Substitutions in a minibinder against a Lysobacter XAC0095 family protein

This site on a Lysobacter XAC0095 family protein posed a mixed chemical problem. Its helices carried nonpolar side chains, a short strand offered backbone hydrogen bonds, and a loop was rich in acidic and polar residues. A 90-residue minibinder had to meet all of them with one surface.

Target sequence, possibly one domain of the protein: MRNGPRSTETTPPNSNYLLPLAAHVSLQHTRDHLRLLTQLSEGRSENDRDEIVISADALADTFSRIAEELDDVLACVQRVTA

Starting binder: SARREYYKRLFLALIRLLMLRLGIEDTPRLRRQIADVLRGIDEGAEEAELEYVFRKDGRPEALRVILTSDGIFRIRPYYISEEEYRRRLQ

Predicted complex (target, then binder):
């Protein structure tokens, strides 16, 4: 049986997504993690001695962990058509 | 080299994050400074540096990011005076 285009092609572009509770909690934890990182740098804007020093490898690990957390959240998101 | 490509990709990812956090717009001036850093990394410079001035909510700021050849980032956002902002834009 072939799947072809259907008559719904004139429907306005509108998408709703469902985020399960566990994924929502994980997303909140990722947001809070990022906020903590930004707070470590905010009090230094007028003081050159407040430079942030981080190894490239540690930074890459941080990016990878955040990306993996977000990938897990996105994998749980469900499109709601009705 | 693979190491230099790794540093370049990481620098670009870091700059994108800092642009979002600091409200920095993607401008031709920023792109030129980024290109200079990437060139420094390709050439094996001991330090590759970006020093970019911008405004957020009307207040002038600067961002300094240094990547050393041995893989250390030094990151410093700070406020600057209006006079310094105008001077650095010339």
């Amino acid at each position: 049986m072939r799947n072809g285009p259907r008559s719904t092609e004139t429907t306005p572009p509108n998408s709703n997504y469902l985020l399960p509770l566990a994924a929502h909690v994980s997303l909140q934890h990722t947001r809070d993690h990022l906020r903590l990182l930004t707070q470590l740098s905010e009090g230094r804007s007028e003081n050159d001695r407040d430079e942030i020093v981080i190894s490239a490898d540690a930074l890459a690990d941080t990016f990878s962990r955040i990306a993996e957390e977000l990938d897990d959240v996105l994998a749980c998101v469900q499109r709601v058509t009705a | 080299s693979a190491r230099r490509e790794y540093y370049k990709r990481l620098f670009l990812a870091l700059i994108r994050l800092l642009m979002l956090r600091l409200g920095i717009e993607d401008t031709p001036r920023l792109r030129r400074q980024i290109a200079d850093v990437l060139r420094g990394i390709d050439e094996g410079a001991e330090e590759a540096e970006l020093e970019y001035v911008f405004r957020k909510d009307g207040r002038p700021e600067a961002l300094r990011v240094i990547l050393t050849s041995d893989g250390i980032f030094r990151i410093r956002p700070y406020y600057i005076s209006e006079e310094e902002y105008r001077r650095r834009l010339q």

All structures and binding outcomes here were computed, not measured. Each round made substitutions in the template, meaning the best binder so far.

Round 1. Leucine 14 to phenylalanine in helix 1 was paired with arginine 74 to asparagine in strand 3. Leu14 had touched target Leu59, while Arg74 had rested against target Val53 and formed a salt bridge with Glu51. The predicted effect on binding was unfavorable, and the template stayed. No reliable pose emerged, so the loss of the charge pair was only a possible cause.

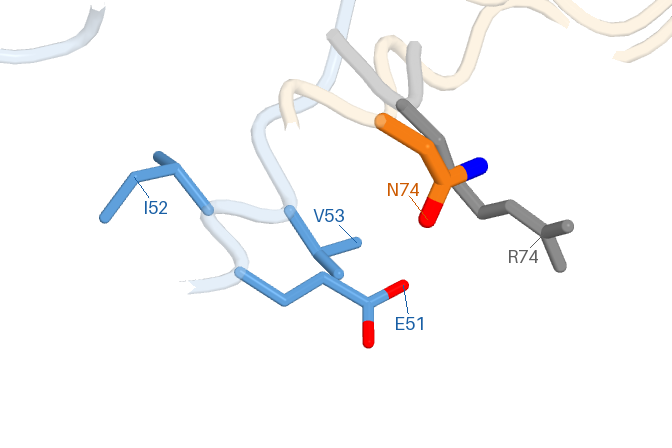
Arginine 74 to asparagine, with the old side chain in gray, the new one in orange, and target Glu51, Ile52 and Val53 in blue. These views use one predicted model apiece and draw its polar contacts as dashes; only those that persist from model to model count as bonds in the text.

Round 2. Helix 1 received leucine 17 to phenylalanine and leucine 22 to serine. Leu17 had touched target Phe63, and Leu22 had no consistent partner. The variant was predicted to bind better and became the template. Phe17 reached target Leu37, Ser22 made no steady contact, and binder Arg21 lost its hydrogen bond to the target backbone. The ring may have filled the nonpolar surface better, though neither substitution was tested alone.

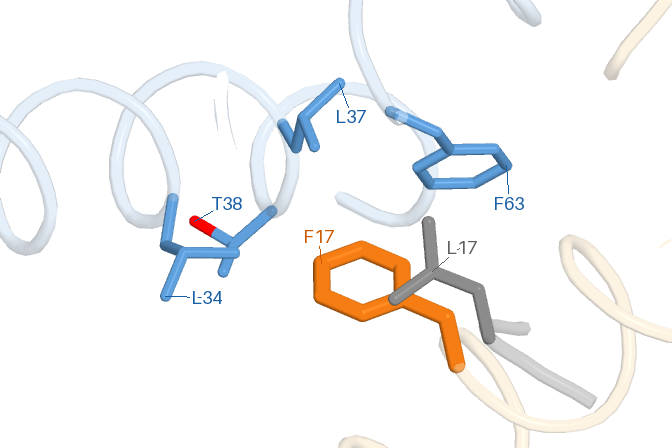
Leucine 17 to phenylalanine, with target Leu34, Leu37, Thr38 and Phe63.

Round 3. Leucine 10 to arginine in helix 1 accompanied tyrosine 78 to phenylalanine in strand 3. Leu10 had nestled among target Ala56, Leu59, Ala60 and Phe63, whereas Tyr78 had grazed target Gly43. The modelled complex bound far less tightly than the template and had no dependable pose. Burying a charge in a nonpolar patch was the likelier cause.

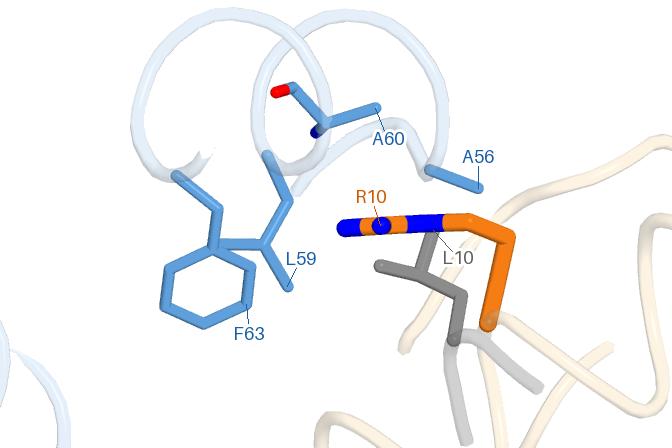
Leucine 10 to arginine, with target Ala56, Leu59, Ala60 and Phe63.

Round 4. Tyrosine 79 to glutamate replaced a strand 3 residue that had lain against target Gly43 and hydrogen-bonded to its backbone. The prediction was a setback. Glu79 found no lasting contact, suggesting that a carboxylate was a poor replacement for the ring beside an acidic loop.

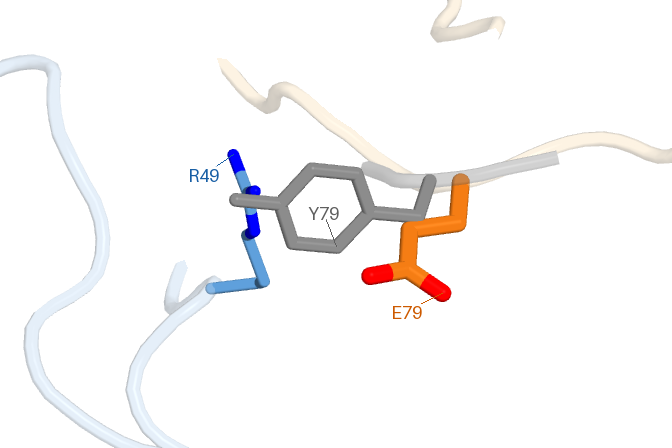
Tyrosine 79 to glutamate, with target Arg49 and the old binder overlaid on the new pose.

Round 5. Arginine 21 to leucine in helix 1 came with proline 77 to tyrosine in strand 3. Arg21 had touched target Thr38 and paired with Glu42, and Pro77 had met target Ser41 and Glu42. All told, predicted binding was about the same, and the template stayed. Leu21 kept the Thr38 contact while Tyr77 brushed target Ser41 and Gly43, so the salt bridge seemed dispensable.

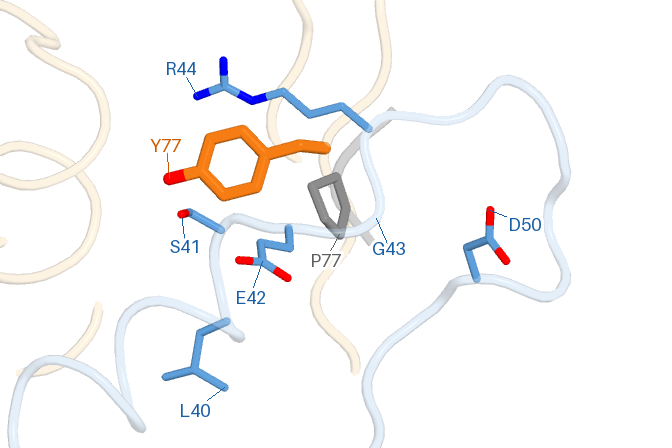
Proline 77 to tyrosine, with target Leu40 through Arg44 and Asp50.

Round 6. Phenylalanine 17 to glutamine was combined with phenylalanine 73 to leucine in strand 3. Phe17 had touched target Leu37, while Phe73 had covered target Ala56 and Leu59 and shared a backbone hydrogen bond with Ile54. The computed effect on binding was strongly unfavorable. The binder could not be placed reliably, perhaps because removing both rings left too little nonpolar contact.

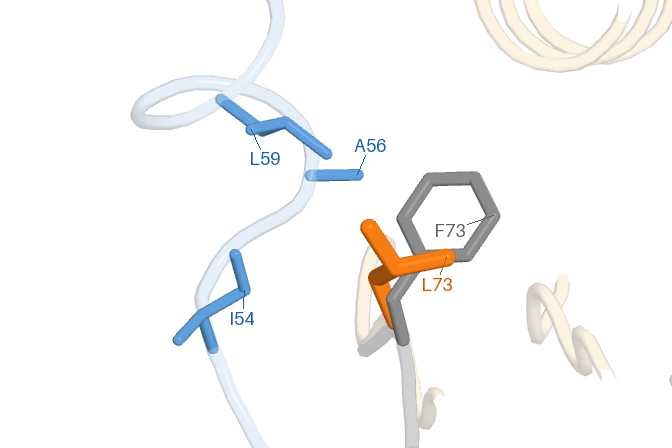
Phenylalanine 73 to leucine, with target Ile54, Ala56 and Leu59.

Round 7. Glutamate 61 to methionine in strand 2 joined arginine 76 to lysine in strand 3. Glu61 had skimmed target Ser41 and Gly43, and Arg76 had skimmed target Asp48 and Glu51. The variant was predicted to bind far better and became the template. Lys76 hydrogen-bonded to the backbone of target Ser45, Glu46 and Asn47, and binder Pro77 gained a backbone bond with target Arg44. Met61 only grazed Gly43. The lysine's ammonium group probably suited the loop's carbonyls, but removing a negative charge near this acidic loop may also have helped.

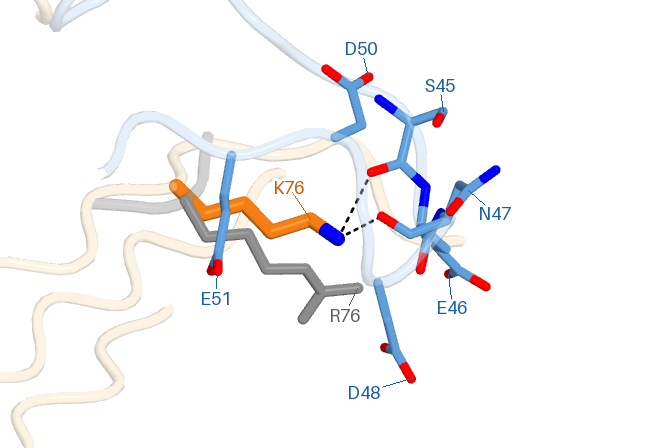
Arginine 76 to lysine, with target Ser45 through Asp48, Asp50 and Glu51.

Round 8. Tyrosine 78 to proline removed a ring that had leaned on target Arg44 and Glu46. The modelled complex bound far less tightly than the template. Pro78 scarcely reached Arg44, and binder Lys76 lost its bond to target Ser45. Proline probably both reduced contact and distorted the strand beside the loop.

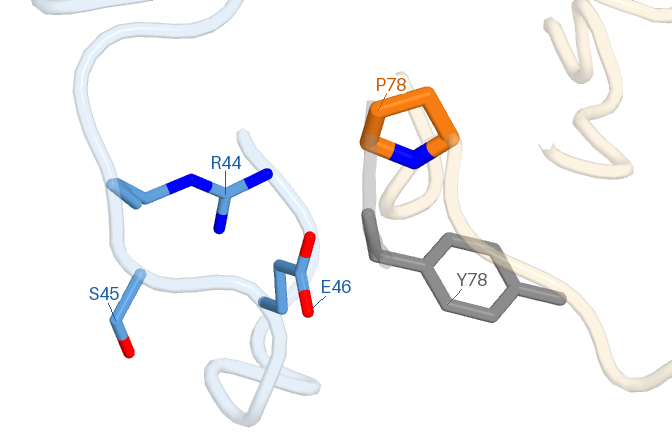
Tyrosine 78 to proline, with target Arg44, Ser45 and Glu46.

Round 9. Isoleucine 72 to glutamine altered a strand 3 residue that had rested on target Ser55. The prediction was a neutral change, and it was not carried forward. Gln72 lightly touched target Val53, Ile54 and Ser55, and binder Arg74 lost its salt bridge to target Glu51. Neither the isoleucine nor that bridge appeared essential.

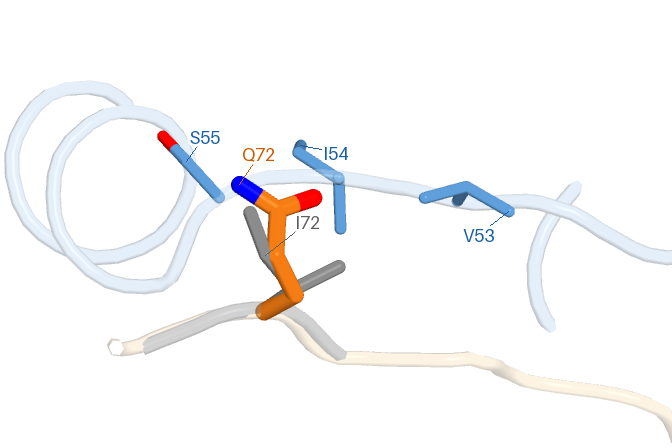
Isoleucine 72 to glutamine, with target Val53, Ile54 and Ser55.

Round 10. Isoleucine 72 to lysine came with arginine 74 to valine. Ile72 had contacted target Ser55, and Arg74 had paired with target Glu51. Overall, the variant was expected to bind much more weakly. No trustworthy pose was available to explain this, and the previous round suggested that more than the salt bridge was involved.

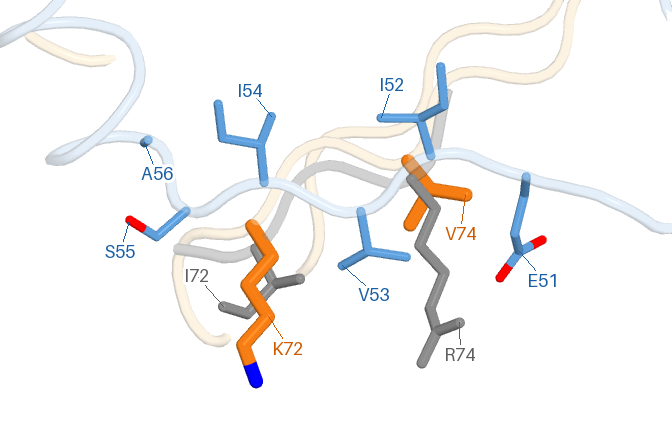
Arginine 74 to valine and isoleucine 72 to lysine, with target Glu51 through Ala56.

Round 11. Arginine 21 to histidine accompanied phenylalanine 73 to methionine. Arg21 had touched target Thr38 and Ser41, and Phe73 had covered target Ala56 and Leu59. The predicted effect on binding was strongly unfavorable. His21 retained Thr38, and Met73 kept its predecessor's contacts while also resting on target Ile54. Binder Lys76 traded its bonds to target Ser45 and Asn47 for one to Asp48. That shift or the loss of the rigid ring may have mattered, but the contacts did not settle it.

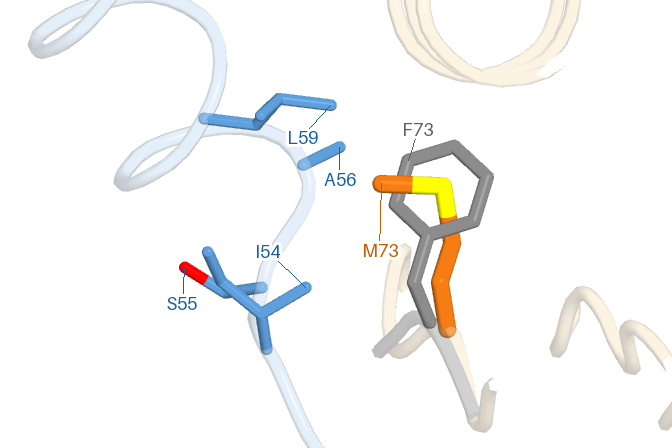
Phenylalanine 73 to methionine, with target Ile54, Ser55, Ala56 and Leu59.

Round 12. Strand 3 received isoleucine 75 to proline and tyrosine 79 to glutamate. The old residues had made backbone hydrogen bonds with target Ile52 and Arg44, respectively. The variant was predicted to bind far worse, and its pose was uncertain. Proline lacks an amide hydrogen and probably disrupted strand pairing, while Glu79 had already fared poorly alone.

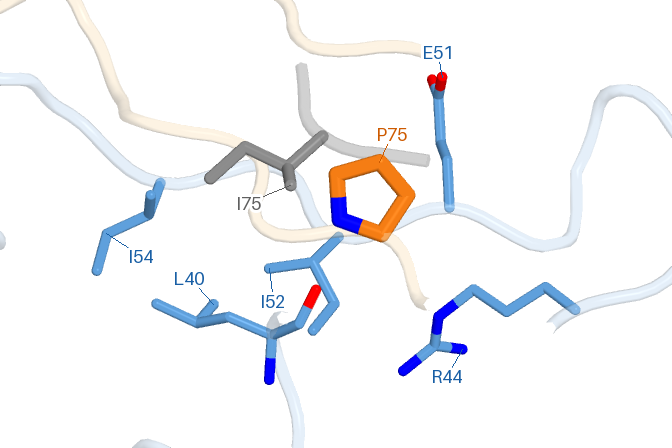
Isoleucine 75 to proline, overlaid on the earlier design's pose, with target Leu40, Arg44, Glu51, Ile52 and Ile54.

Round 13. Leucine 18 to asparagine changed a helix 1 residue that had sat against target Leu40 and Ser41. The modelled complex bound far less tightly than the template. Asn18 hydrogen-bonded to Ser41, but both it and binder Phe17 lost touch with Leu40. The new polar bond apparently could not repay the lost nonpolar contact.

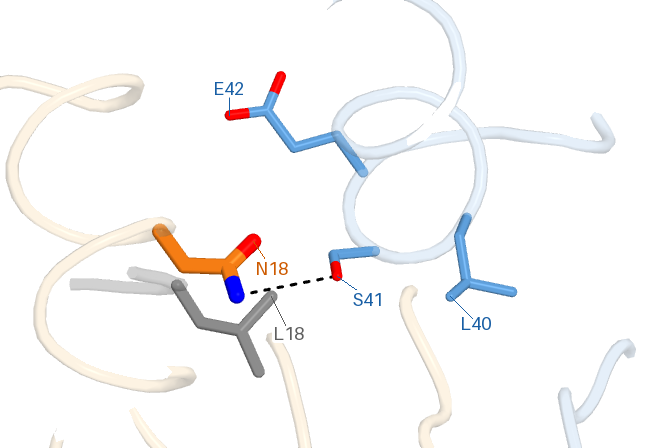
Leucine 18 to asparagine, with target Leu40, Ser41 and Glu42.

Round 14. Leucine 14 to phenylalanine was paired with tyrosine 79 to asparagine. Leu14 had touched target Leu59, and Tyr79 had engaged target Gly43 and Arg44. The prediction was a large setback. Phe14 reached target Leu40, Leu59 and Phe63, but binder Leu10 lost Leu59 and binder Phe17 lost Leu40. Asn79 lacked the backbone bond and only brushed target Ser45 and Glu46. Crowding along the helix, a looser hold on the loop, or both could have been responsible.

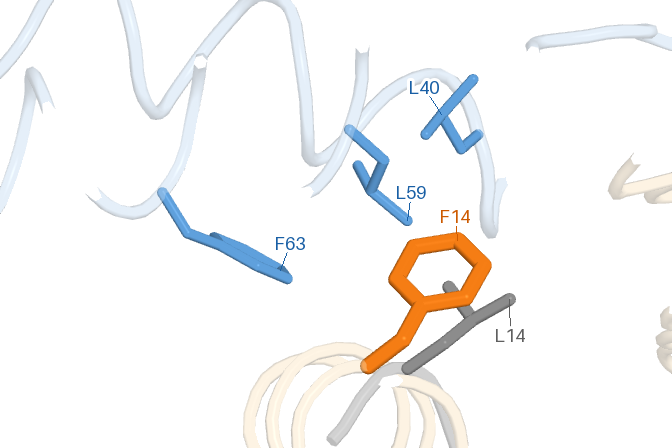
Leucine 14 to phenylalanine, with target Leu40, Leu59 and Phe63.

Round 15. Arginine 21 to alanine shortened a side chain that had lain against target Thr38 and Ser41. All told, the variant was predicted to bind more strongly and became the template. Ala21 hardly reached Ser41, but binder Arg64 in strand 2 gained a salt bridge with target Asp48, and binder Lys76 met target Asp50. Since leucine and histidine had brought no gain in their paired rounds, small size may have let the binder settle against the loop.

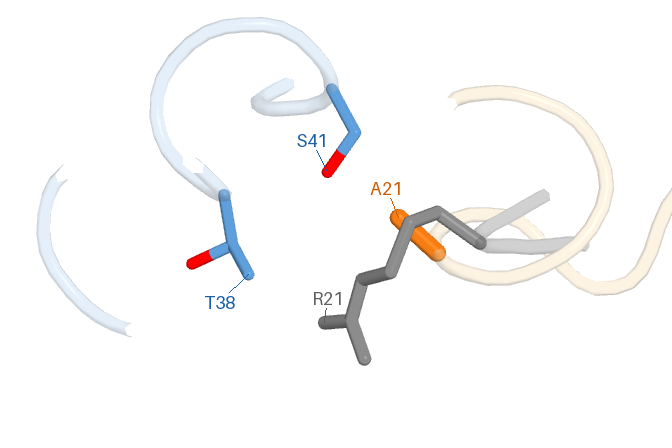
Arginine 21 to alanine, with target Thr38 and Ser41.

Round 16. Phenylalanine 73 to alanine removed the ring covering target Ala56 and Leu59. The computed effect on binding was strongly unfavorable. Ala73 kept only the backbone bond with target Ile54, and binder Tyr6, Tyr7 and Leu10 lost contact with target Ala60, Ala56 and Leu59, respectively. The ring seemed to support the surrounding nonpolar cluster.

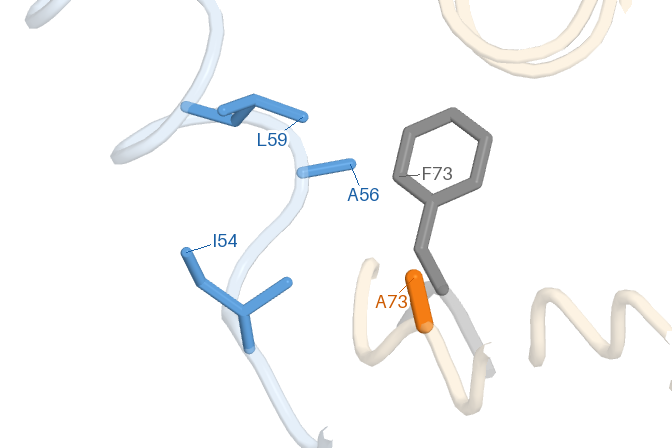
Phenylalanine 73 to alanine, with target Ile54, Ala56 and Leu59.

Round 17. Lysine 76 to histidine replaced the side chain bonded to the backbone of target Ser45, Glu46 and Asn47. The variant was predicted to bind about as well, and the template stayed. His76 kept the Ser45 bond and still touched target Glu46 and Glu51, suggesting that part of the network sufficed.

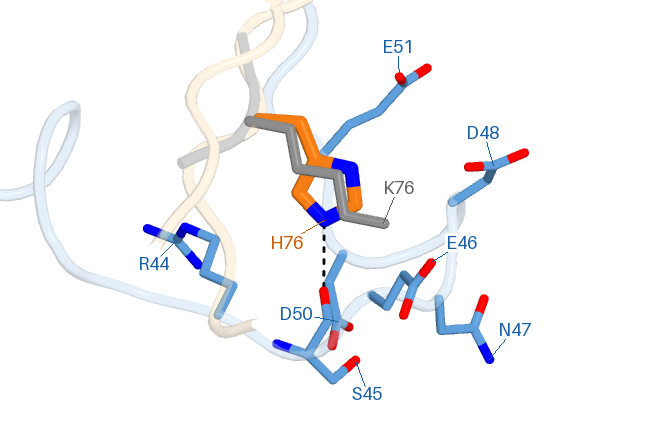
Lysine 76 to histidine, with target Arg44 through Asp48, Asp50 and Glu51.

Round 18. Tyrosine 6 to histidine in helix 1 came with glycine 71 to tryptophan in strand 3. Tyr6 had hydrogen-bonded to target Asp57 and touched Ala60, and Gly71 had shared a backbone bond with target Ala56. The modelled complex bound less tightly than the template. Trp71 kept that bond, His6 only grazed Ala60, and binder Tyr7 took over Asp57. Binder Leu10 and Ala13 lost target Phe63, so either substitution may have displaced the helix.

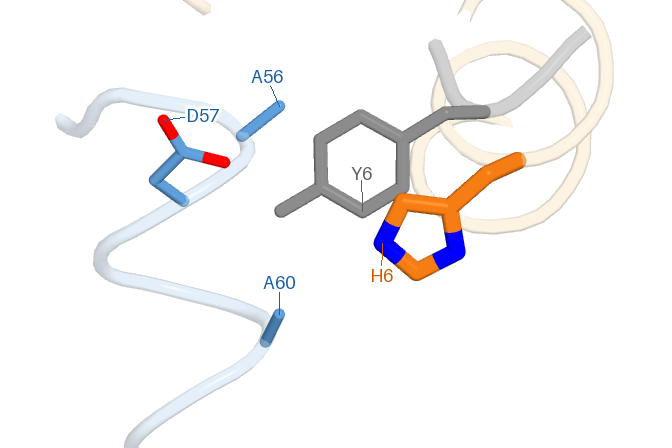
Tyrosine 6 to histidine, with target Ala56, Asp57 and Ala60.

The best design came from round 15. It carried leucine 17 to phenylalanine, arginine 21 to alanine, leucine 22 to serine, glutamate 61 to methionine and arginine 76 to lysine. It was predicted to bind far better than the start, with a confidently modelled interface.

Final binder: SARREYYKRLFLALIRFLMLASGIEDTPRLRRQIADVLRGIDEGAEEAELEYVFRKDGRPMALRVILTSDGIFRIKPYYISEEEYRRRLQ

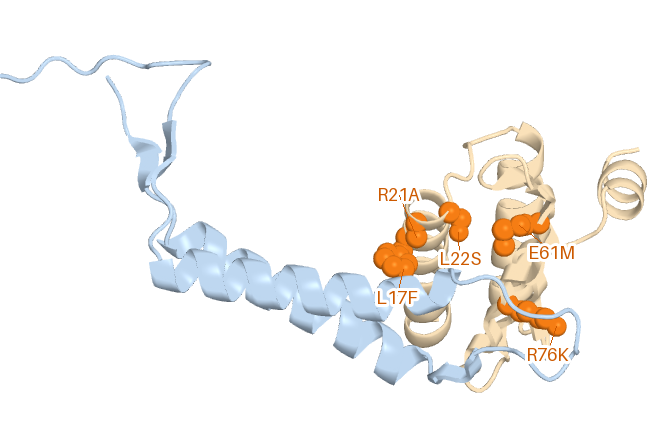
The final complex, with the target in pale blue, the binder in pale orange, and side chains that differ from the start as orange spheres.

Against the target's helices, the predictions favored a nonpolar binder face: leucines at 10, 14 and 18 and phenylalanines at 17 and 73, flanked by Tyr6 and a small residue at 21. They favored an intact binder backbone at 71, 73 and 75 for strand pairing, with arginine retained at 74 and either isoleucine or glutamine at 72. Beside the acidic loop, they favored lysine or histidine at 76 and tyrosines at 78 and 79, in a binder that also carried Met61 and Arg64. They argued against polar or charged groups in the nonpolar face, a smaller side chain at 73, proline at 75 or 78, and glutamate at 79. Extra bulk at 14 or 71 also looked risky, although that warning, like those at 10, 17, 74 and 75, rested on paired substitutions.